Editing an antibody against a Patescibacteria response regulatory domain

The starting design is an antibody Fv with no settled position on its target, a response regulatory domain-containing protein from the Patescibacteria group. Every structure and binding effect described here, however believable, is computed rather than measured.

Target sequence: MKVLIIEDDLFFQKFYSTKLTEVGFTADVASDGEQGIAKAREFMPDLIILDIIMPKRDGFGFLEDVAQDEGLKKIPILVFSTLGQEQDVQKALSLGAVGYVNKTFFDFDKLKERIEEAIKAKRP

Starting design: VH: QVQLVQSGAEVKKPGASVKVSCKASGYTFTDFFMHWVRQAPGQGLEWMGRITPLRGDAKYAPRLQDRVTMTRDTSTSTVYMELSSLRSEDTAVYYCARLGVIEKDYWGQGTTVTVSS VL: DVVMTQSPLSLPVTLGQPASISCKSSQSLDLLFFFGYLNWFQQRPGQSPRRLIYWTSNLVSGVPDRFSGSGSGTDFTLKISRVEAEDVGVYYCMQDTPFLTTFGQGTRLEIK

Computed backbone of the complex, before any changes:
């Protein structure tokens, strides 16, 4: 299965890519929401890991763009962010994210299970 | 100040339909799910479904999915719940609710629907 | 579908004494952390439900600290360290996902 990571921090890009590869996923990265759309079209991932706070086009902008794209809107999106107020969490979910995860509390040893759960949850 | 104001009480005969409205104010309507929950007299809470106001898509409780429809009007910030083929066991108070993921919940005042012959 | 089963369904408690309510899910909730964490709601007589606990153990702002939540997997507990008269009502556990929300049957707490 293929996972696209949309994250501007190079350490987290490599960290997620390494963890995903260790458990058998094919991973690609994008550094902002604009590059994220281009990469999503090219790579056609089975799941997207999305940060909200990014330069140029942020995670909300990415979610809005995906919602308007018939080819991309079925791809499950997990938001990974350091903090979110209730409005931010609800906005991400209402724009089509299937989950909102605080990076600080996430157990990366369970990463594979969480990805598979998110893909199953989005399936029609 | 977040408010959810529901339409008034309804009395219906078995086999009819009911449509309850819920007008939202005090927040960005399209940013939050809206849930519908009902409570029959002396019974517990039953989740009926939720709608995504931005996109208009809904998910329904499996027990009700054949009879319930949820819609919204973004120009009036209003959600609607319609329940068809009414039965006496559908007699309940029907709530719209903006249920939080972290902490804040807002409930409508409730709409009593009575199904009697 | 996730079924939430509460026990007891009726809980008479002496004022000032502790109370404990159990909630069991038909599926492990450890994998639902995205959104479907275990929540506890209180419904006082004649009032709309209010959330007491989110994410299994986090106390909602403004809820007294005599309330606490714990648990993991399929087994969850709400505790009240010392029951007060205002605690009379029905308590519900709830799991939530982007696709399905399920309430427990409710536990009626009464002062005996």
């Amino acid at each position: 299965m293929k996972v696209l990571i949309i994250e501007d921090d190079l350490f987290f890009q490599k960290f997620y890519s390494t963890k995903l590869t260790e458990v058998g996923f094919t991973a690609d990265v994008a550094s902002d929401g604009e590059q994220g759309i281009a990469k999503a079209r090219e790579f056609m991932p089975d799941l997207i890991i999305l940060d909200i706070i990014m330069p140029k086009r942020d995670g909300f902008g990415f979610l809005e763009d995906v919602a308007q794209d018939e080819g991309l809107k079925k791809i499950p999106i997990l938001v990974f962010s350091t903090l979110g107020q209730e409005q931010d969490v609800q906005k991400a979910l209402s724009l089509g994210a299937v989950g909102y995860v605080n990076k600080t509390f996430f157990d990366f040893d369970k990463l594979k299970e969480r990805i598979e759960e998110a893909i199953k949850a989005k399936r029609p | 100040q977040v408010q959810l104001v529901q339409s008034g009480a309804e009395v219906k005969k078995p086999g009819a339909s009911v449509k309850v409205s819920c007008k939202a104010s005090g927040y960005t309507f399209t940013d939050f799910f809206m849930h519908w929950v009902r409570q029959a007299p002396g019974q517990g809470l039953e989740w009926m479904g939720r709608i995504t106001p931005l996109r208009g898509d809904a998910k329904y409780a499996p027990r009700l999915q054949d009879r319930v429809t949820m819609t919204r009007d973004t120009s009036t910030s209003t959600v609607y719940m319609e329940l068809s083929s009414l039965r006496s066991e559908d007699t309940a108070v029907y709530y719209c609710a903006r249920l939080g993921v972290i902490e804040k919940d807002y409930w409508g005042q409730g709409t009593t629907v009575t199904v009697s012959s | 579908d996730v079924v939430m089963t509460q026990s007891p369904l009726s809980l008479p408690v002496t004022l000032g004494q502790p109370a404990s309510i159990s909630c069991k899910s038909s599926q492990s909730l450890d994998l639902l952390f995205f959104f479907g964490y275990l929540n506890w709601f209180q419904q006082r007589p004649g009032q709309s439900p209010r959330r007491l606990i989110y994410w299994t153990s986090n106390l909602v702002s403004g809820v007294p600290d005599r309330f606490s939540g714990s648990g993991s997997g399929t087994d969850f507990t709400l505790k009240i360290s010392r029951v007060e008269a205002e605690d009379v009502g029905v308590y519900y556990c709830m799991q939530d996902t982007p696709f399905l929300t399920t309430f427990g049957q409710g536990t009626r707490l009464e002062i005996k």

HC and LC mark the antibody's heavy and light chains, each numbered sequentially. Each round edits the best design so far, called the reference.

What happens when HC Val101Ile, LC Leu31Gly and LC Pro98Arg are made together?

They are predicted to improve binding, and the variant becomes the reference. The antibody now has a defined position, with HC Ile101 in CDR-H3 hydrogen bonding through its backbone to target Glu86 and resting against target Val89 and Gln90. LC Gly31 grazes target Arg114 and Glu117, while LC Arg98 lies against target Ala121. This round alone cannot divide the credit.

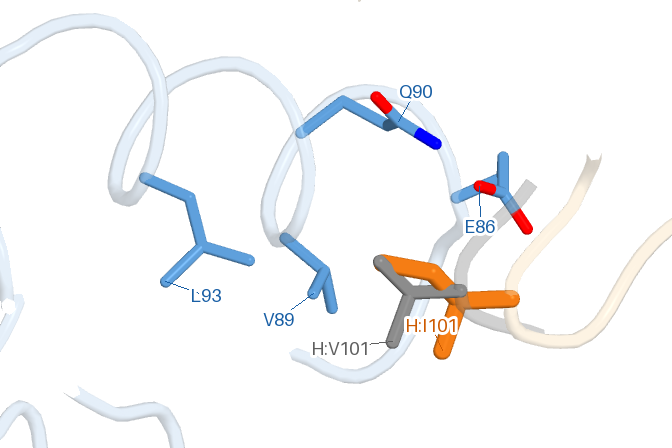
HC Val101Ile, with the old side chain in gray, the new in orange, and target Glu86, Val89, Gln90 and Leu93 in blue. The close-ups each come from a single predicted structure, whose polar contacts are dashed; the text goes by what most predictions agree on, which may be fewer bonds.

What does HC Leu54Ile do in CDR-H2?

This edit is predicted to improve binding and is carried forward. Leucine lies against target Leu95, whereas isoleucine, which branches closer to the backbone, meets target Ser94. Elsewhere, LC Phe35 gains contact with target Leu93, so the benefit may come from a small change in how the whole antibody sits.

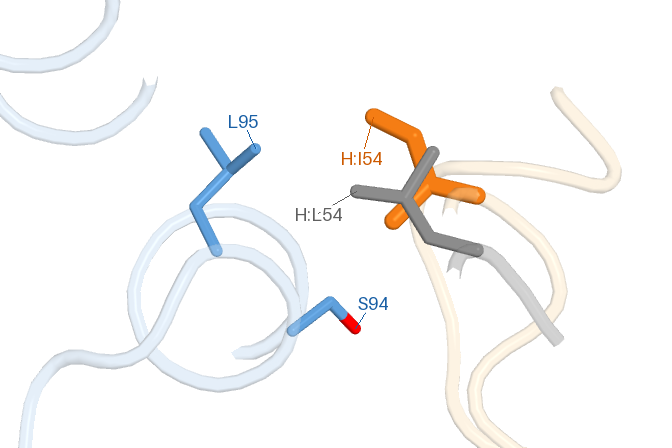
HC Leu54Ile beside target Ser94 and Leu95.

How does the design respond to HC Ile101Val?

Valine is predicted to impair binding, so the reference stands. The backbone hydrogen bond to target Glu86 survives, but the packing against target Val89 and Gln90 is lost. Isoleucine's extra carbon probably helps it reach this helix.

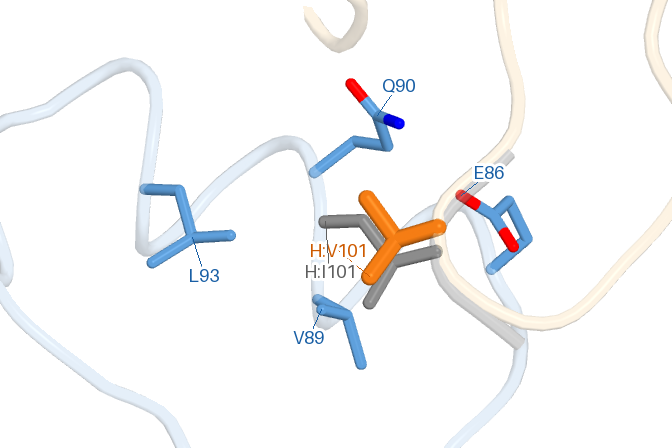
HC Ile101Val with target Glu86, Val89, Gln90 and Leu93.

What comes of combining HC Asp31Tyr, Phe32Thr and Gly100Thr?

The combination is predicted to impair binding greatly and is dropped. In the reference, HC Asp31 in CDR-H1 hydrogen bonds to target Gln87 and, through its backbone, to target Lys91 and Ser94. HC Phe32 covers target Glu86, Gln87 and Gln90, and HC Gly100 skims the same helix. The variant cannot be placed reliably. Losing the carboxylate, losing the ring or crowding the glycine site could each contribute.

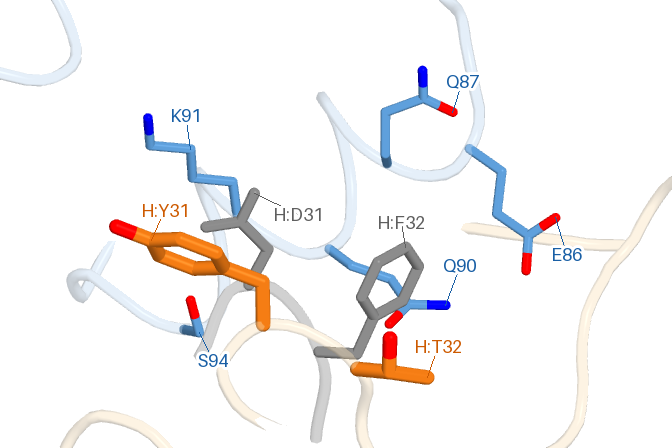
HC Asp31Tyr and Phe32Thr near target Glu86, Gln87, Gln90, Lys91 and Ser94.

What is the effect of HC Leu99Tyr in CDR-H3?

It is predicted to impair binding, and leucine stays. Both residues make a backbone hydrogen bond to target Gln90, so the contacts do not explain the difference.

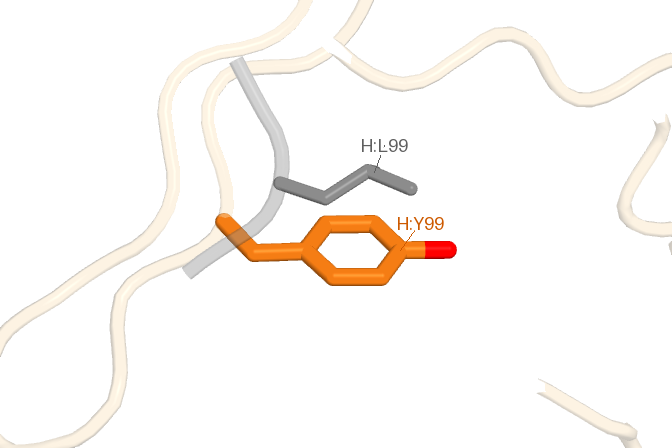
HC Leu99Tyr, with no target residue near enough to be drawn.

How does LC Phe33Trp fare in CDR-L1?

Predicted binding is essentially unchanged, and the edit is not adopted. Either ring leans on target Arg114. Aromatic faces generally suit arginine's flat, charged end, and the larger ring finds no new partner here.

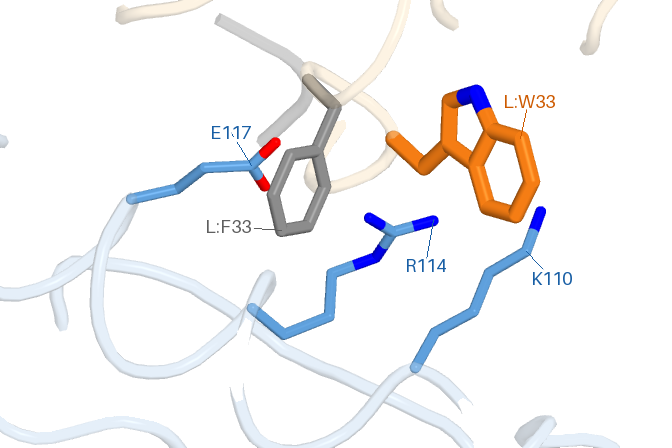
LC Phe33Trp beside target Lys110, Arg114 and Glu117.

What follows from HC Phe32Asn and Thr52Asn together with LC Phe34Met?

This set is predicted to impair binding severely, leaving the reference in place. Before the edits, HC Phe32 lies across target Glu86, Gln87 and Gln90, HC Thr52 meets target Ser94, and LC Phe34 nestles against target Leu78, Val98 and Ala121. Afterward, no dependable arrangement emerges. Removing broad aromatic surfaces from both chains is a plausible cause, though no single edit can be blamed.

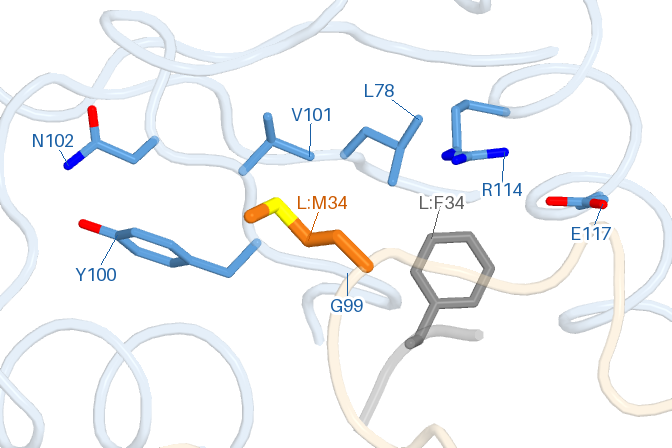
LC Phe34Met, laid onto the reference's pose, among target residues including Leu78, Tyr100, Val101 and Arg114.

What if HC Ile101Val, LC Gly31Leu and LC Arg98Pro are made at once?

Restoring these starting residues is predicted to impair binding, so none is kept. This time HC Val101 retains the contacts that isoleucine makes. LC Leu31 has no consistent partner where glycine brushes target Glu117, and LC Pro98 meets target Leu93 in place of arginine's now faint contact with target Ala121. These shifts give no clear reason for the loss.

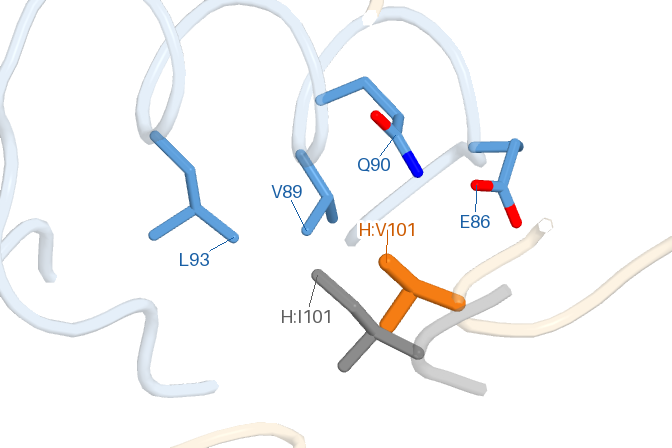
HC Ile101Val next to target Glu86, Val89, Gln90 and Leu93.

How does HC Ile101Val behave alongside LC Phe33Ile and Phe35Trp?

Together they are predicted to impair binding sharply and are discarded. HC Val101 keeps its backbone bond but loses its packing against target Val89 and Gln90. LC Ile33 gives up the ring's contact with target Arg114 and only skims target Leu78, Val98 and Gly99, while LC Trp35 meets target Leu93 as phenylalanine does. HC Asp31 also loses its backbone bond to target Ser94, suggesting that the disturbance spreads beyond the edited loops.

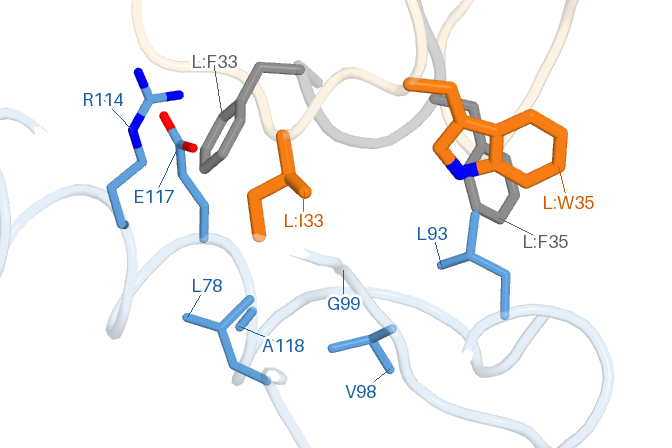
LC Phe33Ile and Phe35Trp with target residues including Leu78, Leu93, Val98, Gly99 and Arg114.

What do LC Gly31Asn, Phe33Trp and Phe34Thr do as a group?

They are predicted to leave binding about level, and the reference is retained. LC Asn31 turns a glancing contact with target Glu117 into a hydrogen bond. LC Trp33 reaches target Leu78, Phe80, Val101 and Phe106 as well as Arg114, and bonds to that arginine's backbone. LC Thr34, however, merely brushes target Val98 and Tyr100, where phenylalanine sits against target Leu78, Val98 and Ala121. The gains and losses may cancel.

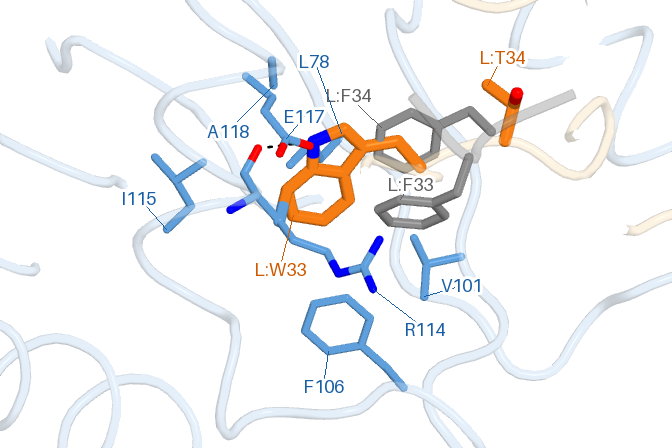
LC Phe33Trp and Phe34Thr, with the old binder laid onto the new pose, near target Leu78, Val101, Phe106, Arg114 and Glu117.

Where do HC Ile101Lys, LC Phe33Arg and LC Phe34Tyr lead?

These edits are predicted to impair binding heavily and go no further. The variant has no trustworthy placement. In the reference, all three side chains are nonpolar, with HC Ile101 against target Val89 and Gln90, LC Phe33 against target Arg114, and LC Phe34 against target Leu78, Val98 and Ala121. Burying charged or polar groups there could be costly, as could bringing two arginines together, but the effects cannot be separated.

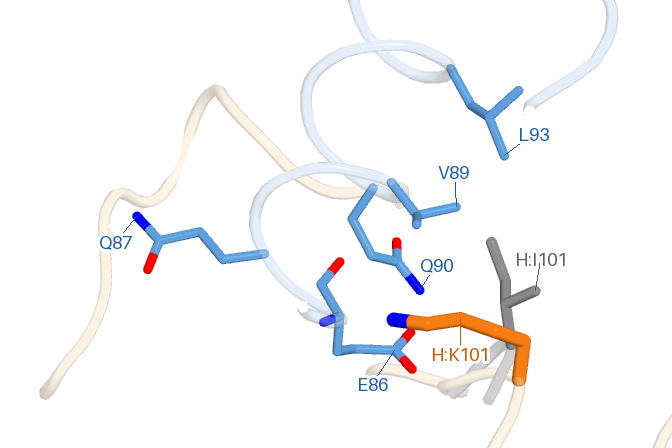
HC Ile101Lys, laid onto the reference's pose, with target Glu86, Gln87, Val89, Gln90 and Leu93.

What does HC Glu103Ser do in CDR-H3?

Serine is predicted to improve binding and joins the reference. Glutamate lies against target Glu86, placing like charges close together. Serine keeps the backbone hydrogen bond to that residue and adds a bond from its hydroxyl. A small, neutral donor is probably a better neighbor for the target's carboxylate.

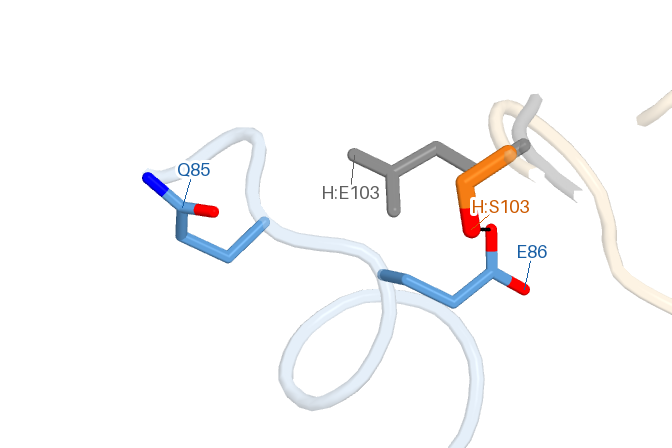
HC Glu103Ser beside target Gln85 and Glu86.

How does HC Ile101Val fare with HC Ser103 in place?

Once again it is predicted to impair binding, so isoleucine remains. Valine holds the backbone bond to target Glu86 and the contact with target Val89, but loses target Gln90. Its packing varies between rounds, suggesting that the shorter side chain fills this site less reliably.

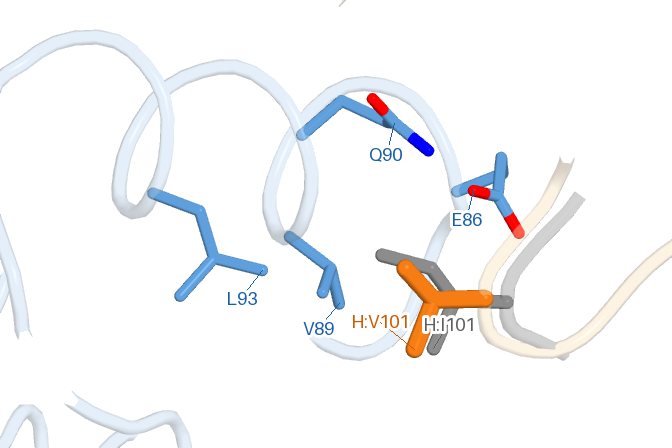
HC Ile101Val near target Glu86, Val89, Gln90 and Leu93.

What results from HC Phe32His in CDR-H1?

On its own, this edit is predicted to impair binding greatly, and it is set aside. Histidine still meets target Gln87 and Gln90 but no longer Glu86, and neighboring HC Asp31 loses its hydrogen bond to target Gln87. The larger, nonpolar phenyl ring may both cover the helix better and help position the loop.

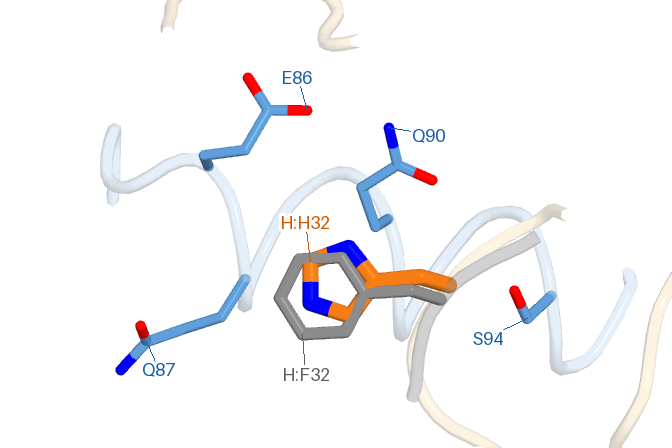
HC Phe32His with target Glu86, Gln87, Gln90 and Ser94.

What difference does HC Ser103Lys make?

Lysine is predicted to impair binding, so the reference keeps serine. The backbone bond to target Glu86 persists, but the side-chain bond disappears and no salt bridge replaces it. A short, well-placed donor appears to matter more here than an opposite charge.

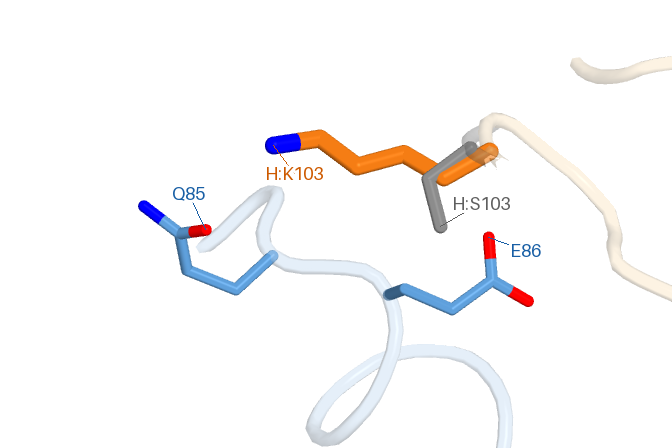
HC Ser103Lys beside target Gln85 and Glu86.

Which design comes out best overall?

It carries HC Leu54Ile, Val101Ile and Glu103Ser with LC Leu31Gly and Pro98Arg. Together these are predicted to improve binding greatly over the start, with moderate confidence in the modelled interface.

Final design: VH: QVQLVQSGAEVKKPGASVKVSCKASGYTFTDFFMHWVRQAPGQGLEWMGRITPIRGDAKYAPRLQDRVTMTRDTSTSTVYMELSSLRSEDTAVYYCARLGIISKDYWGQGTTVTVSS VL: DVVMTQSPLSLPVTLGQPASISCKSSQSLDGLFFFGYLNWFQQRPGQSPRRLIYWTSNLVSGVPDRFSGSGSGTDFTLKISRVEAEDVGVYYCMQDTRFLTTFGQGTRLEIK

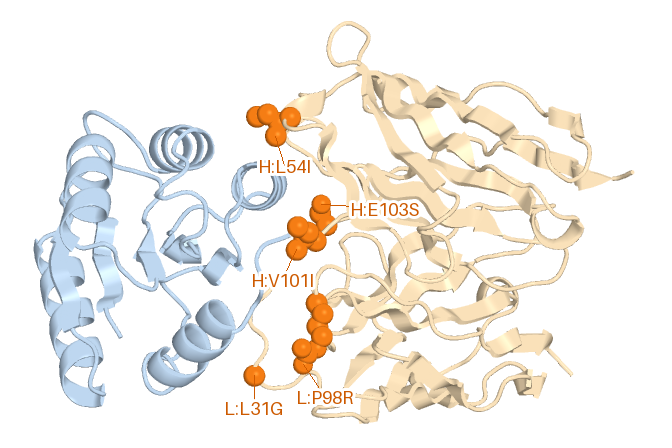
The whole final complex, with the target in pale blue, the binder in pale orange, and side chains that differ from the start as orange spheres.

What does this target want from a binder?

The predictions favor a heavy chain that follows the target helix from Glu86 to Leu95. The backbone of HC residues 101 to 103 hydrogen bonds to target Glu86, and the backbones of HC Phe33 and Leu99 bond to target Gln90. HC Asp31 engages target Gln87, Lys91 and Ser94, while HC Thr52, Ile54 and Arg55 cover the helix's end.

Single edits give the clearest preferences: a nonpolar aromatic ring at HC 32, isoleucine over leucine at HC 54, leucine over tyrosine at HC 99, isoleucine over valine at HC 101, and a small hydrogen bond donor at HC 103. On the light chain, Phe33 meets target Leu78 and Arg114, Phe34 meets target Val98, Phe35 meets target Leu93, and Phe99 meets target Pro124. Aromatic rings seem to suit this largely nonpolar surface, and tryptophan is tolerated at LC 33, though most light-chain evidence comes from grouped edits.

The predictions weigh against histidine at HC 32, a shorter side chain at HC 101, and long charged residues of either sign at HC 103. They also disfavor stripping several nonpolar packing residues at once or replacing them with charged ones.